# Fitting a nanobody to a bacterial DUF2132 protein

A tryptophan stands out in a helix late in the target's sequence, its broad aromatic ring flanked by a lysine and an asparagine. The target is a bacterial DUF2132 domain-containing protein, and the binder is a nanobody (VHH) of 121 residues.

Target sequence: MNEEQTGEEQTSEEQNNDPLHGVTLKNMVTYLVDCYGWDKLGDWTRIRCFMINPTLNSSLKFLRRTPWARAKVEDLYVVTKWNQQHKAKRGGRSRSESSS

Starting nanobody: EVQLVESGGRLVRTGGSLRLSCAASGFTSSIRLMGWFRQAPGKEREVVAAISVRNNNMWHADFVKGRFTISRDNAKNTVYLQMNSLKPEDTAVYYCAAWSIRSSGTGFDYWGQGTQVTVSS

Backbone model:
Amino acid sequence: MNEEQTGEEQTSEEQNNDPLHGVTLKNMVTYLVDCYGWDKLGDWTRIRCFMINPTLNSSLKFLRRTPWARAKVEDLYVVTKWNQQHKAKRGGRSRSESSS
Amino acid sequence: EVQLVESGGRLVRTGGSLRLSCAASGFTSSIRLMGWFRQAPGKEREVVAAISVRNNNMWHADFVKGRFTISRDNAKNTVYLQMNSLKPEDTAVYYCAAWSIRSSGTGFDYWGQGTQVTVSS
């Protein structure tokens, strides 16, 4: 009898190896909306709940039940967070100090 | 231990096209995201596009405006950046980067050496 491979990967791999550890879905969506607005967020993700009558609550409800959509939001969050952190550093301090 | 090697950067004329490649090797099963970044002289590195290894979801920065397209060949662990309608402002060193499940943060952990793209008038 082969050992049964159950779908238990959600208990260890998702928690321990999640690159978004400690970041809630609400925080991700709130941040992305602040950065892009609903219009760009909808255009870039192609998620209908961001395009048609978007609200934070309706979006969270949809994303929690829709793994492919949640994955899109997570990926975008990582990219956006990295880019915004670099823009913030550059915009405030880098202009014409005598050398880098 | 992931190694990323970019290729394809060269001199092209304004309006031209170019395709960059990034081959990943080593322990690539840990990679969740791959992306293209660029750095022009005197500027900070900025993200151009990213793709999820898990589901091929893609993101493109506003400044490329449908001119650039990221893609991935799952079988080859290779990511591409198709660049069309190139402008002098696209002149930069282009870097491939990867974010792995072994990362403890939101930073991309693995970076290639870069490939120079120069767009002339």

That tryptophan is target Trp82. Numbering runs sequentially along each chain rather than following an antibody scheme. Every structure and binding effect here is computed, and none is measured.

Each round makes one mutation in the nanobody and compares the result with the parent sequence, meaning the best design so far. Try answering each question before reading on.

## The CDR loops

Relative to the parent sequence, would p.Asn55Phe in CDR2 be expected to raise or lower binding? Neither; predicted binding stays about the same. A small polar amide becomes an aromatic ring, but neither the starting design nor the variant can be placed reliably on the target. Nanobody Asn55 stays.

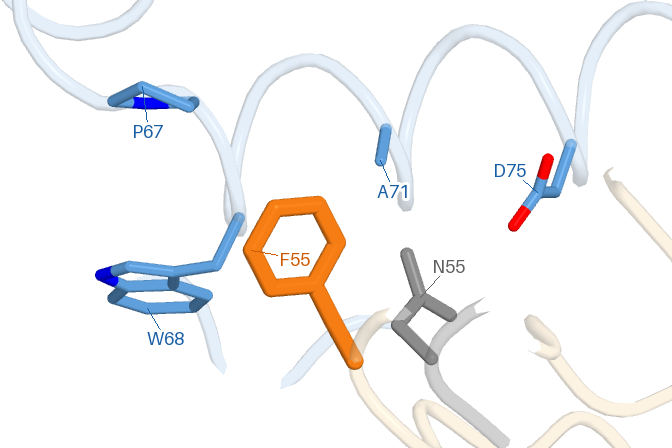
The p.Asn55Phe site, with the old side chain in gray, the new one in orange, and target Pro67, Trp68, Ala71 and Asp75 in blue. Only one of the repeated predictions is pictured each time, with dashes for its possible hydrogen bonds; the description keeps to bonds found in a majority of the models.

Does the p.Thr106Pro variant, altered in CDR3, lose affinity for the target? Yes, it is predicted to lose affinity, and it is set aside. Proline removes a hydroxyl and a backbone hydrogen-bond donor while restricting the loop's shape. Any of these could matter, but with no dependable pose the cause remains open.

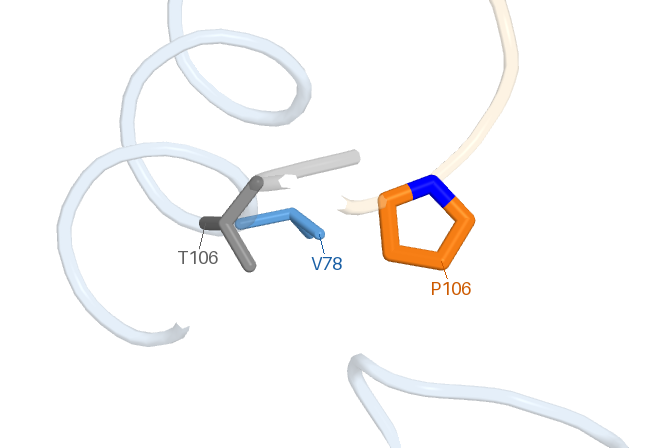
The p.Thr106Pro site near target Val78, with the old binder laid onto the new pose.

Would you expect p.Trp99Tyr in CDR3 to loosen this binder's hold? No, the modelled hold is essentially unchanged. The tyrosine rests against target Val78, whereas the tryptophan's placement is uncertain. That contact brings no clear advantage, so the parent sequence keeps Trp99.

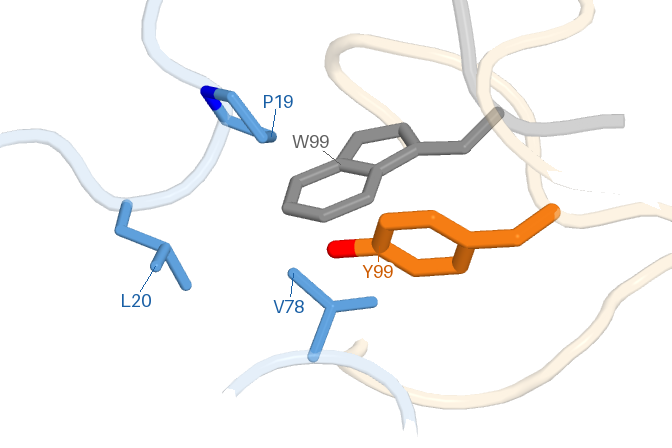
The p.Trp99Tyr site with target Pro19, Leu20 and Val78.

Where does p.Arg54Pro in CDR2 stand relative to the parent sequence? Behind it in predicted binding, so the arginine stays. A long, positive side chain gives way to a ring that constrains the backbone. Neither design has a trustworthy pose to show whether charge or loop shape matters more.

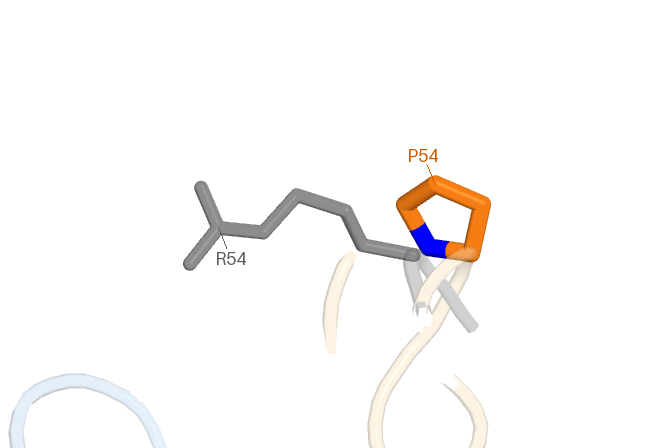
The p.Arg54Pro site, with the old binder laid onto the new pose and no target residue close enough to draw.

Would ordering p.Trp99Leu give you a better binder than you have now? No, the prediction is a worse binder, and the mutation is dropped. No reliable contacts explain this. Since tyrosine is tolerated here, leucine may lack the reach or surface of the larger side chains.

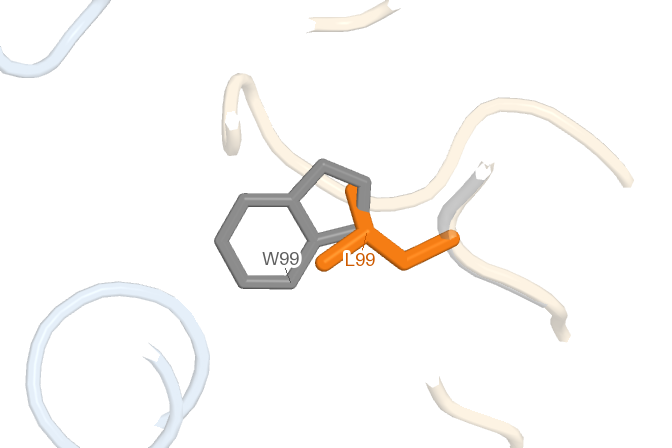
The p.Trp99Leu site, with the old binder overlaid on the new pose and no target residue near enough to show.

Would p.Leu33Ile in CDR1 be expected to raise or lower binding? Lower it, most likely, so the nanobody keeps Leu33. Isoleucine is the same size as leucine but branches closer to the backbone, which might fit the loop less well. With both poses unsettled, this is only a guess.

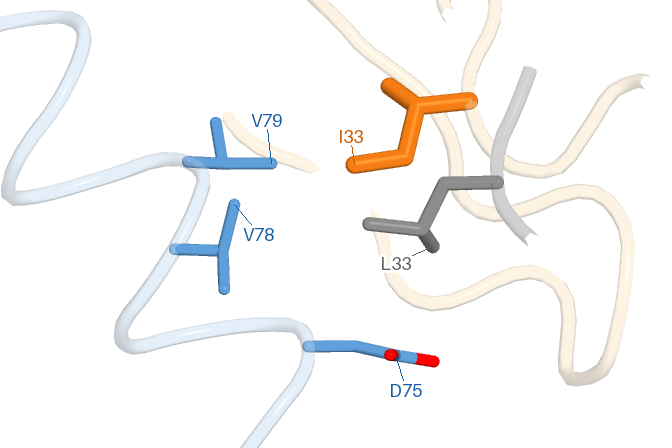
The p.Leu33Ile site with target Asp75, Val78 and Val79.

Does the p.Gly107Phe variant, altered in CDR3, lose affinity? No, computed affinity is roughly preserved. Replacing flexible glycine with a bulky ring is a large chemical change, yet the nanobody still finds no well-defined position on the target. The glycine is retained.

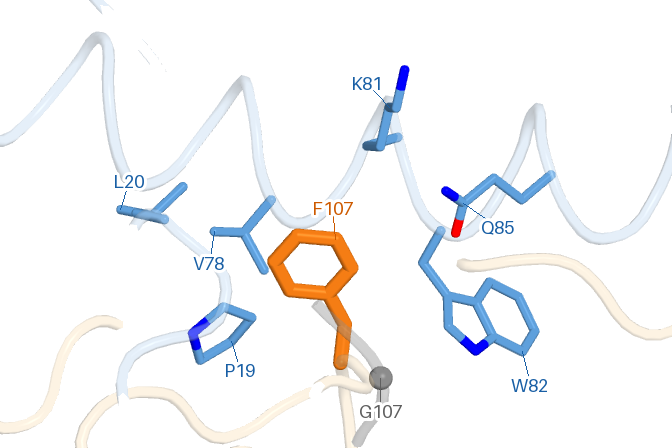
The p.Gly107Phe site with target Pro19, Leu20, Val78, Lys81, Trp82 and Gln85.

Would you expect p.Trp99Phe to loosen the hold on the target? No, the predicted hold is much the same, and the parent sequence stands. The pose is too uncertain for contacts to be read. So far, the aromatic side chains perform alike at nanobody position 99, while leucine falls short.

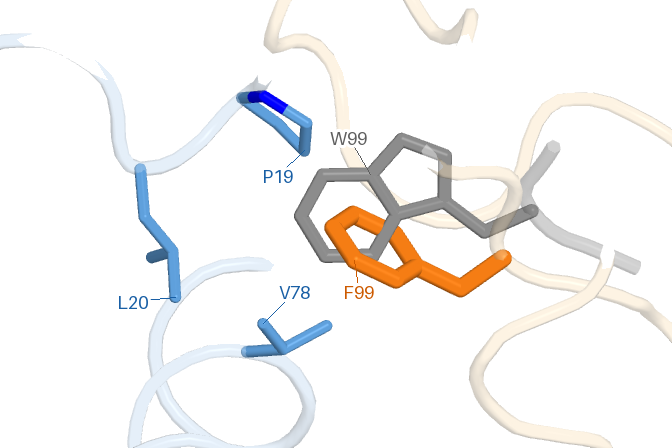
The p.Trp99Phe site with target Pro19, Leu20 and Val78.

## CDR2 and the target's helices

Where does p.Asn57Phe stand relative to the parent sequence? Ahead of it in predicted binding. The asparagine version has no settled pose, but the new phenylalanine lies against target Asp75 and Leu76. Its ring plausibly gives CDR2 a nonpolar surface to seat against this helix, which a small amide would struggle to supply. The mutation is carried forward.

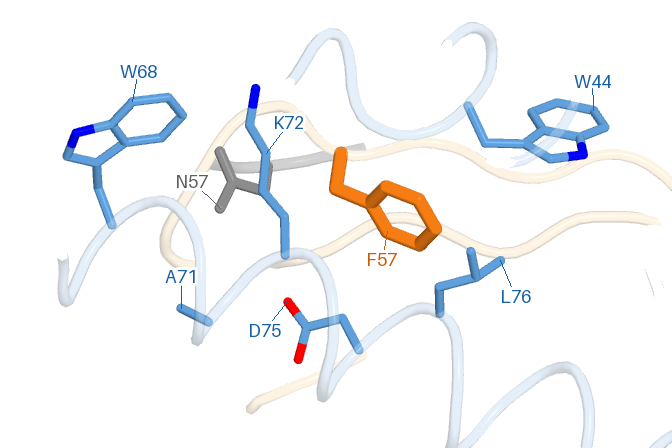
The p.Asn57Phe site with target Trp44, Trp68, Ala71, Lys72, Asp75 and Leu76.

Would ordering p.Ser52Tyr give you a better binder? No, it is predicted to give a far worse one. In the parent sequence, Ser52 forms a hydrogen bond with target Asp75; with tyrosine there, the nanobody can no longer be placed with confidence. Both residues carry a hydroxyl, but tyrosine holds it at the far end of a ring, probably overshooting the aspartate and crowding the interface. The serine stays.

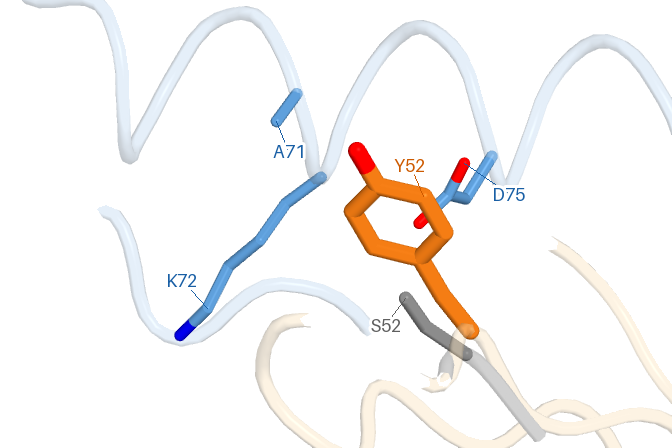
The p.Ser52Tyr variant laid onto the earlier design's pose, with target Ala71, Lys72 and Asp75.

Relative to the parent sequence, would p.Trp59Ile be expected to raise or lower binding? Raise it, most likely. The nanobody's tryptophan touches target Trp44, Leu76 and Val79, and isoleucine keeps the contacts with Leu76 and Val79.

Other contacts rearrange. The backbone of nanobody Val47 gains a hydrogen bond to target Asn83, and nanobody Phe57 trades target Asp75 and Leu76 for Thr45. Nanobody Arg32 loses a hydrogen bond to the backbone of target Ala71. A compact aliphatic side chain may suit this leucine and valine patch and let the surfaces settle together more comfortably. Ile59 joins Phe57 in the parent sequence.

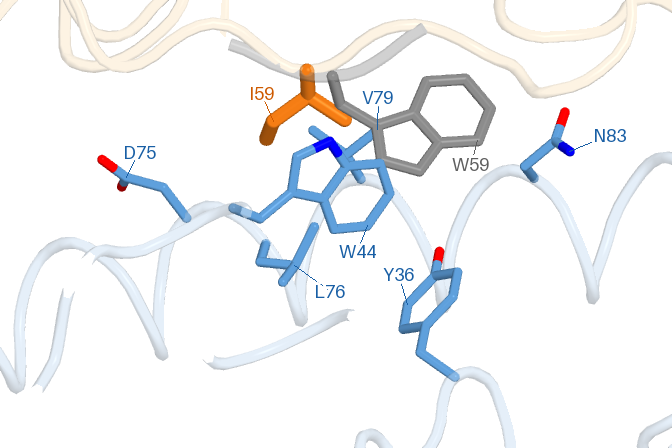
The p.Trp59Ile site with target Tyr36, Trp44, Asp75, Leu76, Val79 and Asn83.

Does the p.Phe57Asp variant lose affinity for the target? Yes, computed affinity falls. Phenylalanine lies against target Thr45 and Lys72, while aspartate keeps only Lys72, with no salt bridge evident despite their opposite charges. Nanobody Asp62 gains contact with target Trp44, but nanobody Ser52 loses its hydrogen bond to target Asp75. The ring may therefore help position its neighbors, and it is kept.

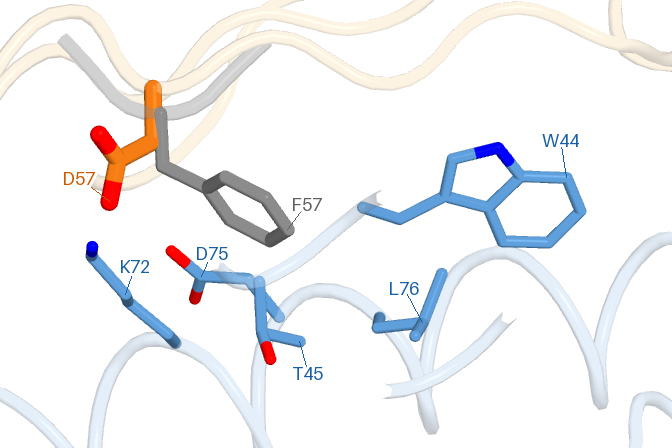
The p.Phe57Asp site with target Trp44, Thr45, Lys72, Asp75 and Leu76.

Would you expect p.Phe57Asn, which restores the starting residue, to loosen the hold? Yes, the modelled hold loosens greatly. Asparagine touches target Lys72 but not Thr45, and the nanobody shifts on the target. Nanobody Val47 loses its backbone hydrogen bond to target Asn83, nanobody Ile59 leaves target Val79, and the salt bridge between nanobody Asp62 and target Lys40 breaks.

Since a neutral residue also does poorly here, the missing ring is a likelier common cause than aspartate's charge. The parent sequence keeps Phe57.

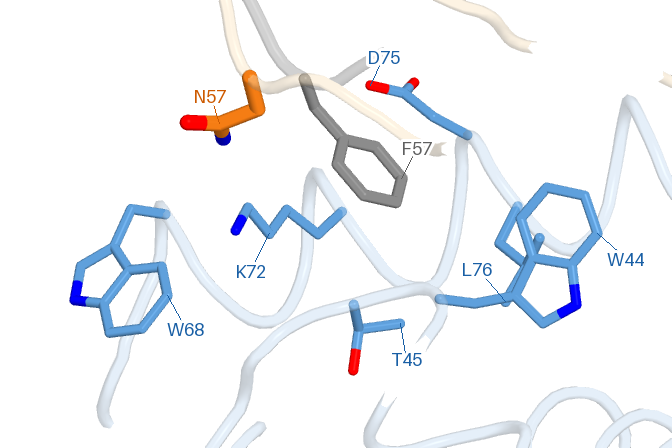
The p.Phe57Asn site with target Trp44, Thr45, Trp68, Lys72, Asp75 and Leu76.

## CDR1 and the helix it faces

Where does p.Arg32Ser stand relative to the parent sequence? Far behind it in predicted binding. The nanobody's arginine forms salt bridges with target Glu74 and Asp75, whereas serine makes no lasting contact with the target. Serine has neither the length nor the positive charge to engage this acidic pair, which probably explains the large loss. The arginine stays.

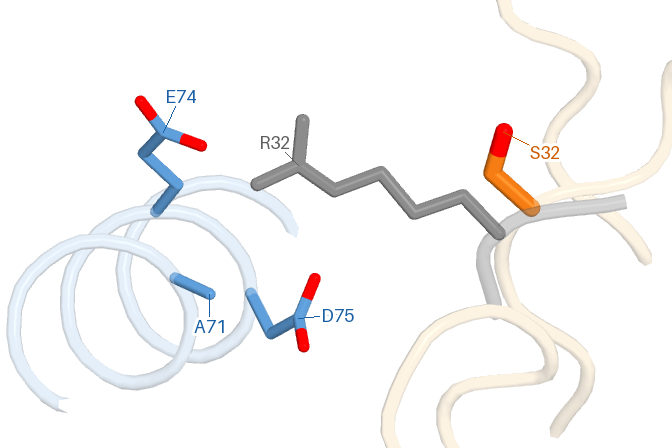
The p.Arg32Ser site with target Ala71, Glu74 and Asp75.

## CDR3 and the surface around target Val78

Would ordering p.Trp99Arg give you a better binder than you have now? Yes, a better one is predicted. In the current parent sequence, Trp99 touches target Pro19, Leu20 and Val78. Arginine keeps only Val78, but nanobody Thr106 now settles against target Tyr77, Val78 and Lys81.

Arginine's long, flexible side chain may cover the valine while letting CDR3 lie closer to the helix. It shows no salt bridge, so the contacts give no reason to credit its charge. Arg99 enters the parent sequence.

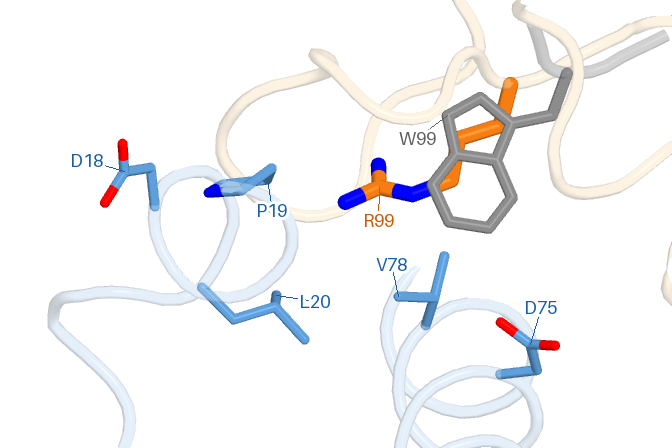
The p.Trp99Arg site with target Asp18, Pro19, Leu20, Asp75 and Val78.

Would p.Arg99Leu be expected to raise or lower binding? Lower it, most likely. Leucine still touches target Val78, and nanobody Arg32 picks up target Pro19, but nanobody Thr106 loses target Tyr77 and Val78. Leucine has now trailed both tryptophan and arginine, which suggests that a shorter, branched side chain supports this loop poorly. The arginine is retained.

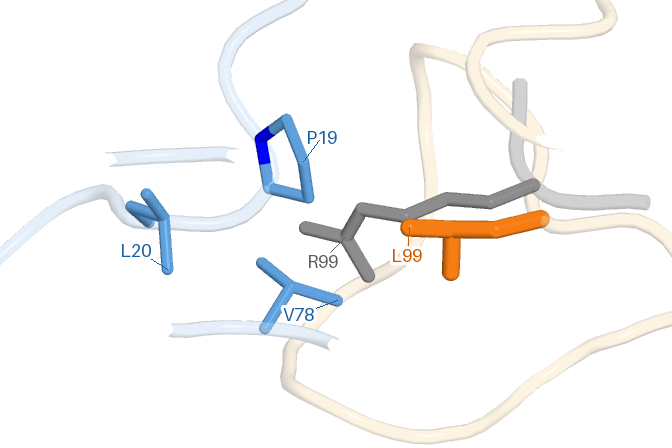
The p.Arg99Leu site with target Pro19, Leu20 and Val78.

Does the p.Ile101Tyr variant lose affinity? No, predicted affinity is about the same. Isoleucine only grazes target Pro19, and tyrosine finds no consistent partner. This position seems to lie at the edge of the interface, with little to lose, and the nanobody keeps Ile101.

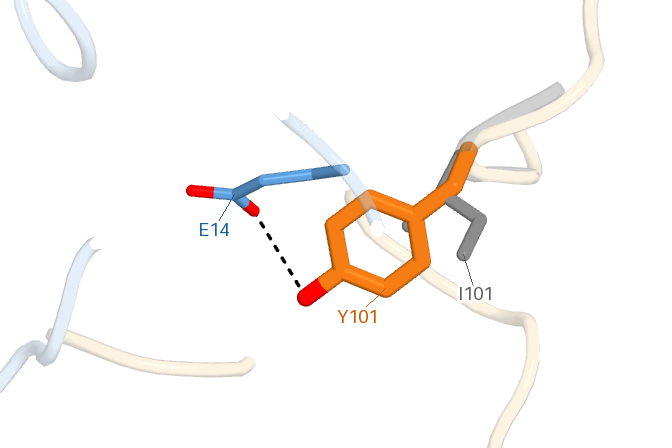
The p.Ile101Tyr site near target Glu14, with the old binder laid onto the new pose.

## CDR2 beside target Trp44 and Thr45

With Arg99 now in the parent sequence, would you expect p.Phe57Asp to loosen the hold? Yes, the computed hold loosens sharply. Phenylalanine here rests against target Trp44, Thr45 and Lys72, and aspartate again keeps only Lys72. The penalty is larger than in the earlier round, perhaps because removing the ring now also sacrifices its contact with target Trp44. The phenylalanine stays.

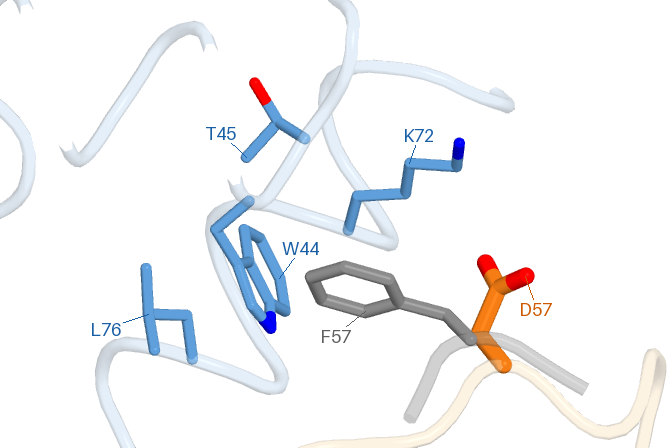
The p.Phe57Asp site with target Trp44, Thr45, Lys72 and Leu76.

## The whole interface

The best design carries p.Asn57Phe, p.Trp59Ile and p.Trp99Arg. Its predicted binding is far better than that of the starting nanobody, and its interface is modelled with confidence.

Final nanobody: EVQLVESGGRLVRTGGSLRLSCAASGFTSSIRLMGWFRQAPGKEREVVAAISVRNNFMIHADFVKGRFTISRDNAKNTVYLQMNSLKPEDTAVYYCAARSIRSSGTGFDYWGQGTQVTVSS

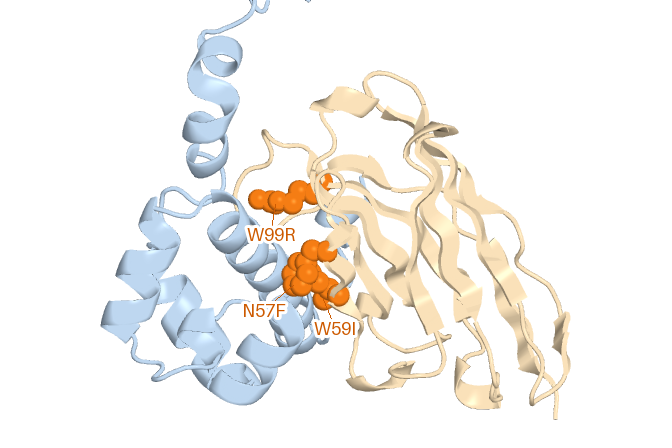
The final complex, with the target in pale blue, the binder in pale orange, and the side chains that differ from the start as orange spheres.

Target Trp82 is surrounded by the nanobody's framework residues Phe37, Arg45, Val47 and Trp111, together with Phe108 of CDR3. No round mutates these residues, so the case for preserving this largely nonpolar cradle rests on the modelled structure alone.

At the target's acidic pair, Glu74 and Asp75, the predictions favor a long, positive arginine at nanobody position 32. They also favor a small hydrogen-bonding serine at position 52 and leucine over isoleucine at position 33, both facing target Asp75.

For packing, they favor phenylalanine at nanobody position 57, against target Trp44, Thr45 and Lys72. Beside it they favor a compact isoleucine at position 59, which in the final model touches target Trp44 as well as Leu76 and Val79. In CDR3 they favor Arg99 over target Val78, along with Thr106, which lies on the helix and forms a hydrogen bond with target Gln85.

Aromatic rings tried at nanobody positions 55, 101 and 107 bring no predicted benefit. Prolines at 54 and 106 are disfavored, although both were tried before the pose was settled, and so is leucine at 99. Above all, the predictions argue against trading the nanobody's Arg32 for a short neutral residue, putting a bulky ring in place of its Ser52, or replacing its Phe57 with a small polar side chain.